# Designing a Minibinder for an HTH cro/C1-Type Protein

How does a binder grip a surface that water already suits well? This site is rich in threonine, lysine and arginine, with a little leucine among them. Covering such polar groups means stripping away their water, a cost that hydrogen bonds, salt bridges and close packing must repay.

The target is an HTH cro/C1-type domain-containing protein from the Terrabacteria group, possibly just one domain of it: MGNLLLEFGKKVKYYRKLAGFSQEILAEKLDLTPTTITLIETGRNFVNSATLENICSVLNVEPCALFDFKSDMLTKENEYAHQISTLSKNLSPDKQKHIIEILKTFQ

The starting design is a 72-residue minibinder: SDSDRAELEEREERLEAMMDAVLDALFESLEENGIDPNDEEQPSKNPEAQRLMEAIFQNSQAIDDLEDEIAQ

A model of the two together, with the target as the first chain:
Amino acid sequence: MGNLLLEFGKKVKYYRKLAGFSQEILAEKLDLTPTTITLIETGRNFVNSATLENICSVLNVEPCALFDFKSDMLTKENEYAHQISTLSKNLSPDKQKHIIEILKTFQ
Amino acid sequence: SDSDRAELEEREERLEAMMDAVLDALFESLEENGIDPNDEEQPSKNPEAQRLMEAIFQNSQAIDDLEDEIAQ
Repeated sequence: MGNLLLEFGKKVKYYRKLAGFSQEILAEKLDLTPTTITLIETGRNFVNSATLENICSVLNVEPCALFDFKSDMLTKENEYAHQISTLSKNLSPDKQKHIIEILKTFQ
Repeated sequence: SDSDRAELEEREERLEAMMDAVLDALFESLEENGIDPNDEEQPSKNPEAQRLMEAIFQNSQAIDDLEDEIAQ
């Protein structure tokens, strides 16, 4: 069970940093303390369903992203590809099309 | 240089491991003292809760700062 909580906590930390939030800011947005955020992110505590939903809403991710531990076997080679995927999926369709056109220019 | 970057990353890994061990001790102390980490009012009423939660915050911020330096 420690592996599950640790992997989940790593995902929460990853998406928090991707969103540009400090632990203090995330705690405020979730109505938790920074100490509680540290507990979650270091795998020392888990979350109930309400907190999970709030995390997903605040970080703008689907719950499956927080449990996608196999893609979280990130190496330096695939880390940027994962960030591109994560950042782009919450954009409007017009902005997503723009990103595709930009990426095509690197082919 | 590549050797400077590798040396920095190794030192940062050692620092992260040490800071994680300190977090273990701090959270164990919270538990032993019956302190609820989500109770915003305990620090103002309980100096031990204030000390422990502040230490956890400082340790966690240092780890975040170190990780942000590595990512640059």

All structures here are predicted, and every change in binding is a computer model's assessment of them, not a measurement.

At the start, the binder's helix 1 lies against target Thr38, Leu39 and Arg44, and the loop after it meets target Leu32, Thr33 and Thr36. Helix 2 crosses target Thr35 and presents acidic side chains to target Lys13, Arg16 and Lys17. Each candidate is made from the best design so far and compared with it.

## Helix 1

The first candidate changes binder glutamate 12 to lysine, at a position with no lasting target contact. Predicted binding is essentially unchanged. Lys12 does not engage the target either, which probably explains why reversing the charge matters so little.

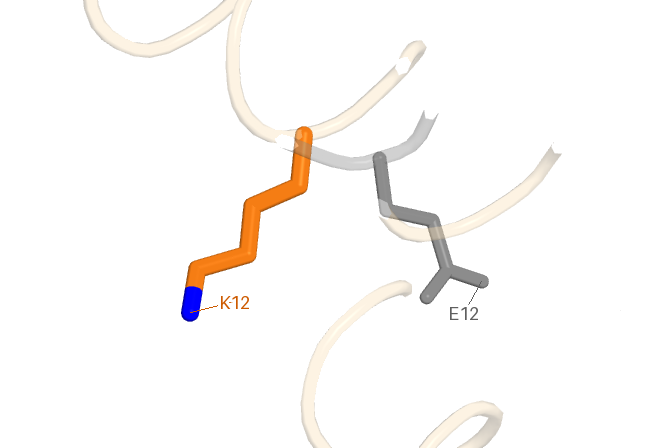
Glutamate 12 to lysine, with no target residue near enough to draw; close-ups show the old side chain in gray, the new one in orange and target residues in blue. Dashes in these pictures mark polar contacts in a single prediction; the discussion ignores those that don't recur across predictions.

Next come glutamate 9 to phenylalanine and phenylalanine 27 to methionine. Binder Glu9 has no steady partner, while Phe27 rests against target Thr35, Thr38, Leu39 and Arg44. The pair comes out level in the prediction. Phe9 stays out of the interface and Met27 keeps only Leu39, suggesting that a flexible hydrophobic side chain can stand in for the ring.

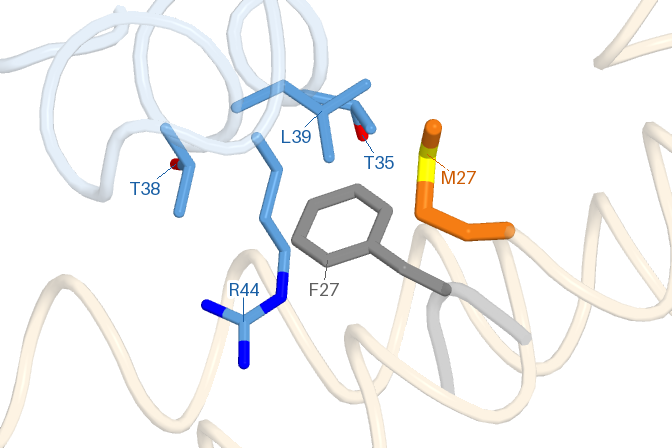
Phenylalanine 27 to methionine, with target Thr35, Thr38, Leu39 and Arg44.

Methionine 19 to leucine alters another helix 1 residue without a regular contact. Predicted affinity holds steady, and the starting design remains the reference. Leu19 only grazes target Thr42, apparently too lightly to count.

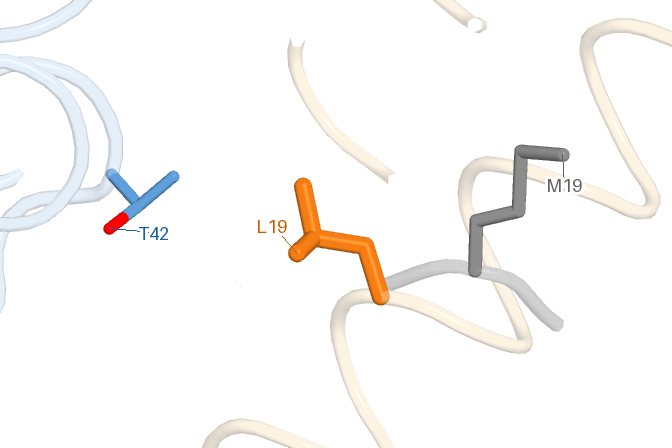
Methionine 19 to leucine, beside target Thr42.

## The loop and the flanking salt bridges

One candidate combines proline 37 to valine in the loop with serine 60 to alanine in helix 2. Pro37 sits against target Thr35 and Leu39 and makes a backbone hydrogen bond to Thr33; Ser60 hydrogen-bonds to target Gln23. The calculation disfavors the combination and cannot place the binder reliably. Proline restricts the backbone, so its loss may loosen the loop, but this candidate cannot separate the two mutations.

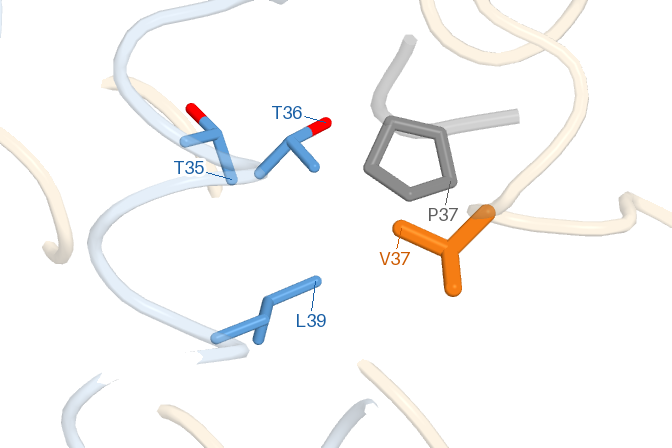
Proline 37 to valine, with target Thr35, Thr36 and Leu39.

Asparagine 38 to serine shortens a loop residue that touches target Leu32 and hydrogen-bonds to Thr36 and the backbone of Thr33. Predicted binding is weaker, and the arrangement of the complex becomes uncertain. Serine probably lacks the reach of the amide, which offers separate donor and acceptor groups.

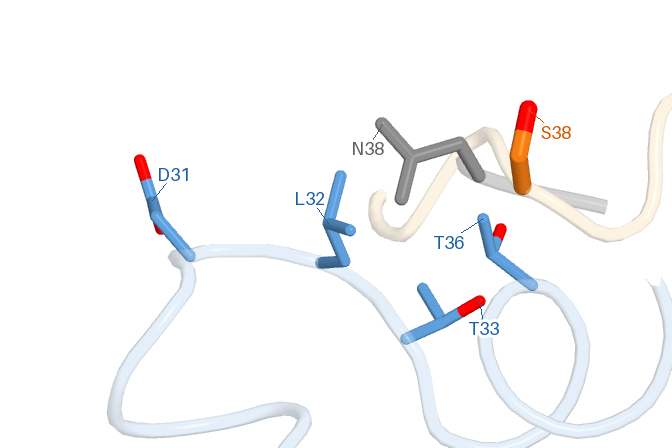
Asparagine 38 to serine, overlaid on the earlier design's pose, with target Asp31, Leu32, Thr33 and Thr36.

In helix 2, aspartate 68 to glutamate lengthens a side chain that forms a salt bridge with target Lys17. The calculation has no real preference. Glu68 keeps no steady contact, so this bridge seems dispensable, perhaps because binder Asp64 and Glu67 also pair with that lysine.

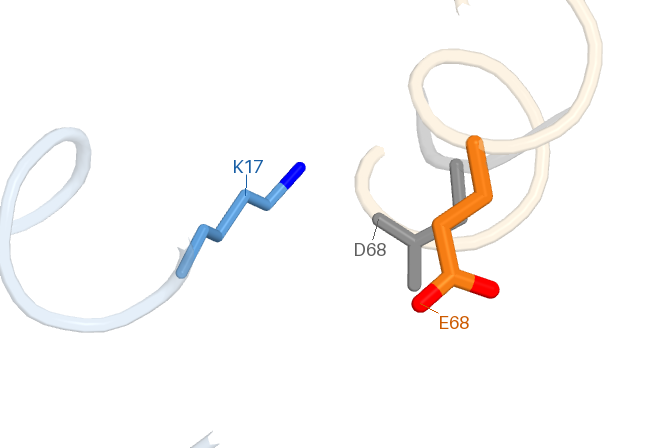
Aspartate 68 to glutamate, near target Lys17.

Glutamate 9 to aspartate arrives together with aspartate 24 to tryptophan. Binder Glu9 lies outside the interface, whereas Asp24 forms a salt bridge with target Arg44. The candidate comes out behind in the prediction, with no dependable binding geometry. Trading the arginine's partner for a bulky neutral ring is the likelier cause, although it is not tested alone.

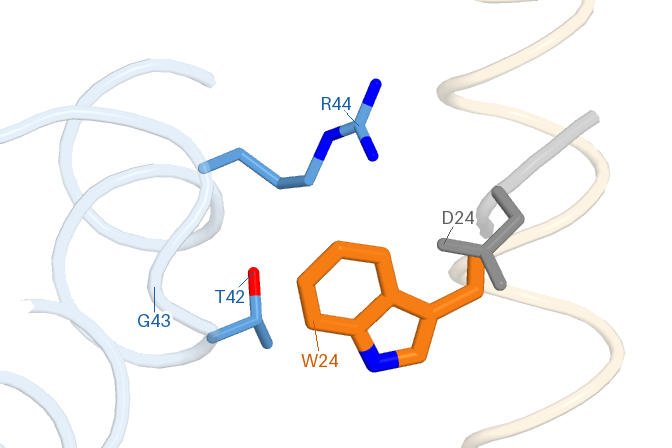
Aspartate 24 to tryptophan, with target Thr42, Gly43 and Arg44.

Back in the loop, aspartate 39 to serine replaces a residue that merely brushes target Thr33. Predicted affinity decreases, and the binder's position is no longer clear. So faint a contact does not explain the result; the aspartate may help shape the loop. No mutation has yet been kept.

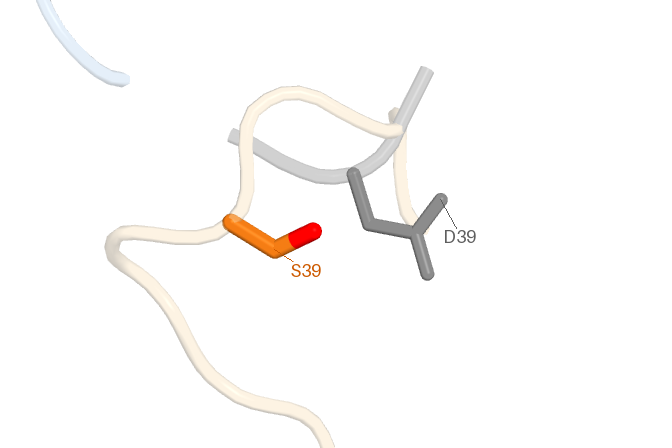
Aspartate 39 to serine, overlaid on the earlier design's pose, with no target residue close enough to draw.

## Helix 2 and neighboring contacts

Phenylalanine 57 to glutamate is paired with serine 60 to alanine. Binder Phe57 lies against target Glu24, and Ser60 has its hydrogen bond to target Gln23. Together they are predicted to boost binding, and this becomes the best design so far.

Glu57 now meets target Pro34 and hydrogen-bonds to Thr35, while Ala60 lightly touches target Gln23 and Thr38. Binder Met19 also settles onto Thr38. A carboxylate accepting a hydrogen bond plausibly suits this polar patch better than a ring beside an acid, but the credit belongs to the pair.

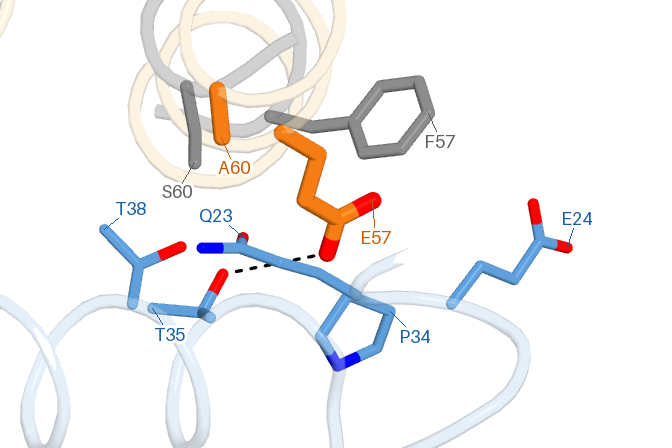
Phenylalanine 57 to glutamate and serine 60 to alanine, with target Gln23, Glu24, Pro34, Thr35 and Thr38.

On this background come asparagine 38 to tyrosine and glutamate 67 to tyrosine. Binder Asn38 now just skims target Asn45, while Glu67 forms salt bridges with target Lys13 and Lys17. Predicted binding is far weaker, and no trustworthy complex emerges. Tyrosine cannot replace the charge between the lysines, and a ring may also crowd the loop; either change could contribute.

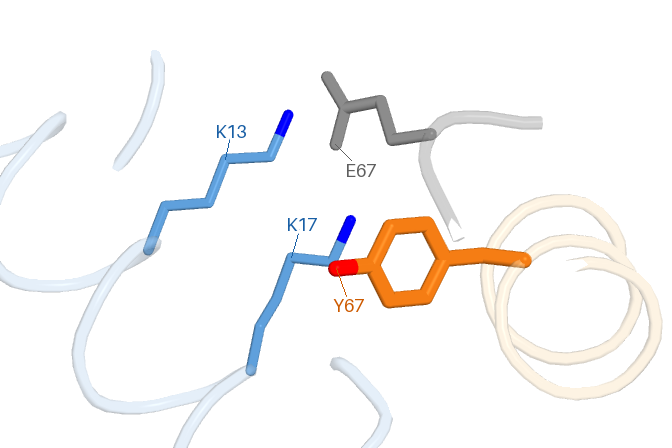
Glutamate 67 to tyrosine, overlaid on the earlier design's pose, with target Lys13 and Lys17.

Aspartate 64 to glutamate adds a methylene group to the helix 2 residue paired with target Arg16. This mutation is disfavored by the calculation. Glu64 bridges to target Arg16 and Lys17 but also approaches target Glu41, and binder Glu40 loses a hydrogen bond to target Thr36. Repulsion between the acids and the disturbed loop may outweigh the added salt bridge.

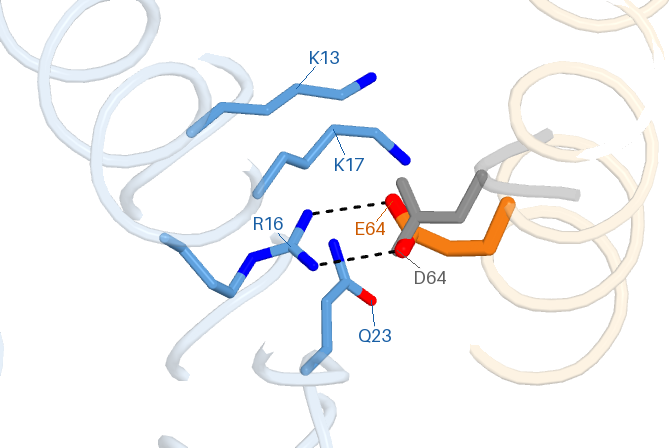
Aspartate 64 to glutamate, with target Lys13, Arg16, Lys17 and Gln23.

Across on helix 1, leucine 23 to valine shrinks a side chain that leans on target Thr42 and Arg44. Predicted affinity is about the same, so leucine stays. Val23 contacts target Leu39 and Arg44. Elsewhere, binder Glu40 reaches target Leu32, and target Thr35 gains packing from binder Ile56 and a backbone hydrogen bond from Met53. New contacts alone evidently do not guarantee a predicted gain.

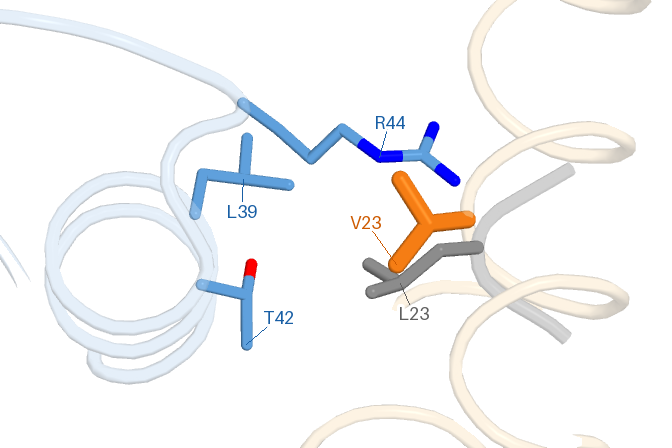
Leucine 23 to valine, with target Leu39, Thr42 and Arg44.

Glutamate 67 to isoleucine changes only the binder residue that pairs with target Lys13 and Lys17. It is predicted to diminish binding sharply, leaving the binder without a convincing placement. Both candidates that remove this charge fare very poorly, which suggests that its salt bridges anchor helix 2.

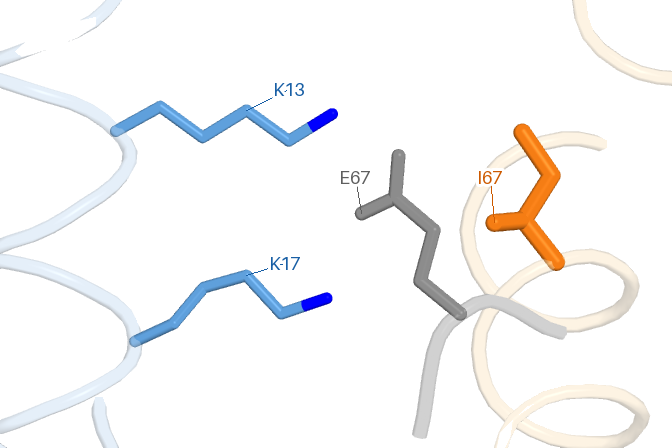
Glutamate 67 to isoleucine, overlaid on the earlier design's pose, with target Lys13 and Lys17.

## Helix 1 and the adjoining loop

Serine 29 to valine alters a helix 1 position with no persistent target contact. The candidate comes out ahead in the prediction, and the mutation is carried forward. Val29 does not engage the target either. Binder Glu40 gains contact with target Leu32, while binder Glu57 loses its hydrogen bond to target Thr35. These contacts offer no clear explanation; valine may act through packing within the binder.

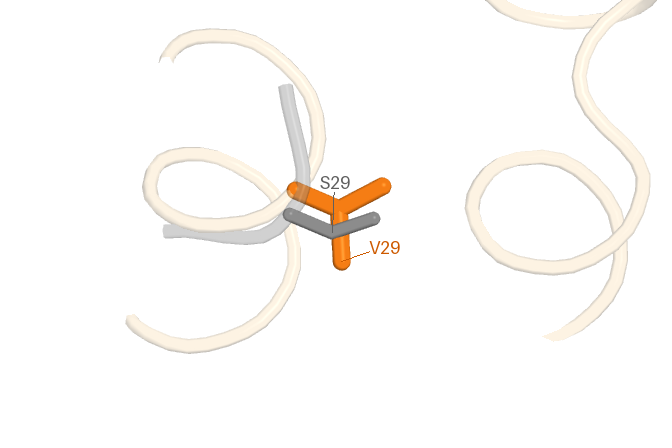
Serine 29 to valine, with no target residue within drawing range.

Aspartate 24 to arginine is combined with phenylalanine 27 to histidine. Binder Asp24 pairs with target Arg44, and Phe27 covers target Leu39 and Arg44. Predicted affinity decreases greatly, and the model cannot settle on a complex. A positive charge facing Arg44 should repel it, and histidine is less hydrophobic than phenylalanine, though their shares of the loss are unknown.

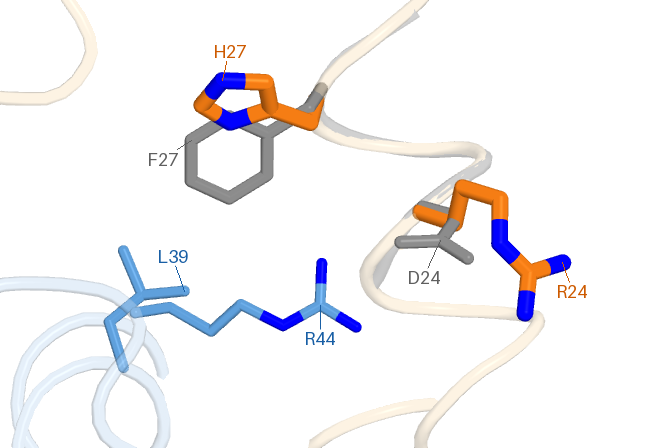
Aspartate 24 to arginine and phenylalanine 27 to histidine, overlaid on the earlier design's pose, with target Leu39 and Arg44.

Leucine 23 to isoleucine reshapes the binder side chain lying against target Thr42 and Arg44. The calculation favors it, and it joins the best design so far. Ile23 contacts target Leu39 and Arg44, and binder Glu40 gains packing against target Thr36. Binder Met53 and Ile56 engage target Thr35 as they do in the valine candidate. Isoleucine and valine both branch at the beta carbon and reach the same partners, so isoleucine's extra carbon may make the difference by filling the space more fully.

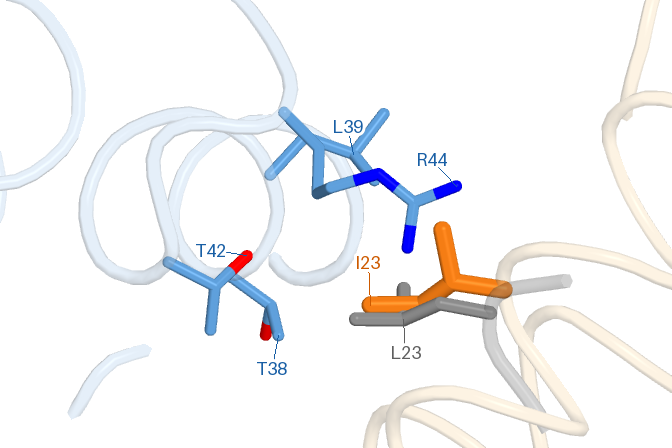
Leucine 23 to isoleucine, with target Thr38, Leu39, Thr42 and Arg44.

Glutamate 40 to glutamine swaps an acid for an amide in the loop. Binder Glu40 nestles against target Leu32 and Thr36 and hydrogen-bonds to Thr33, its backbone and Thr36. Predicted binding is weaker, so glutamate is retained. Gln40 instead touches target Val47 and hydrogen-bonds to the backbone of Phe46, while binder Asn38 loses its hydrogen bond to target Asn45. The target's hydroxyl and backbone donors probably prefer a carboxylate, which accepts through both oxygens.

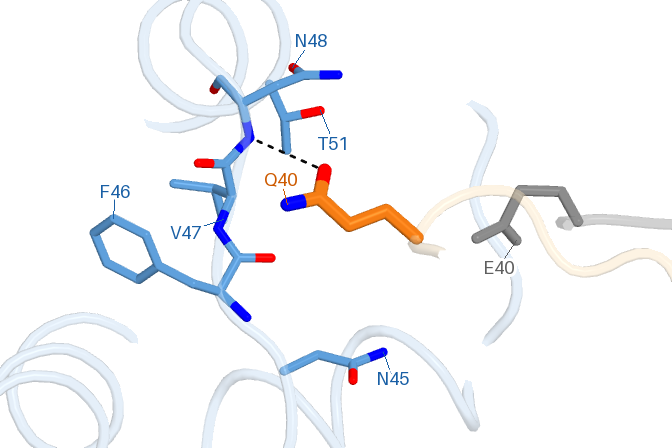
Glutamate 40 to glutamine, with the old binder overlaid on the new pose, beside target Asn45, Phe46, Val47, Asn48 and Thr51.

## The whole interface

The best design overall carries leucine 23 to isoleucine, serine 29 to valine, phenylalanine 57 to glutamate and serine 60 to alanine. Its predicted binding is far stronger than that of the start, and its interface is modelled with confidence.

Its sequence is: SDSDRAELEEREERLEAMMDAVIDALFEVLEENGIDPNDEEQPSKNPEAQRLMEAIEQNAQAIDDLEDEIAQ

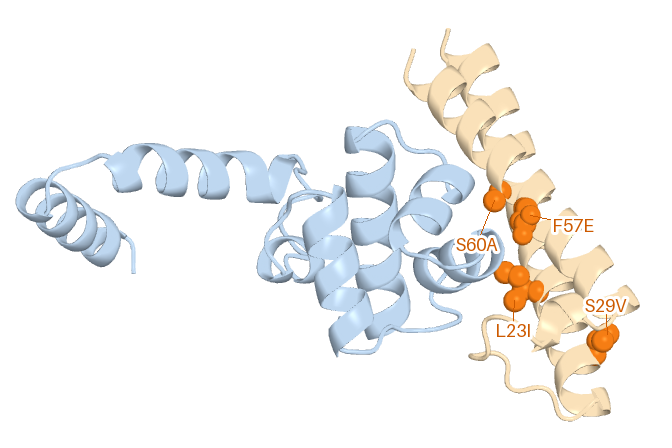
The final complex, with the target in pale blue, the binder in pale orange and side chains that differ from the start as orange spheres.

The predictions favor acids opposite the target's basic residues. The clearest case is binder Glu67, paired with target Lys13 and Lys17. Position 64 does better with aspartate than with the longer glutamate near target Arg16, whereas position 68 accepts either. Binder Asp24 appears worth keeping against target Arg44, though that evidence comes from paired mutations.

Over target Leu39 and Arg44, the predictions favor hydrophobic side chains: isoleucine at binder position 23, and phenylalanine or possibly methionine at 27. Binder Met19, Met53 and Ile56 complete the packing around target Thr35 and Thr38, and valine is preferred to serine at position 29, away from the interface.

Around the threonines, the predictions favor hydrogen-bond acceptors: binder Glu40 for target Thr33 and Thr36, and Glu57, introduced with Ala60, which again bonds to target Thr35 in the final model. They argue against neutralizing binder Glu40 or Glu67, putting a bulky or positive residue at position 24, and disturbing the loop from Pro37 to Asp39, even where its contact with the target looks slight.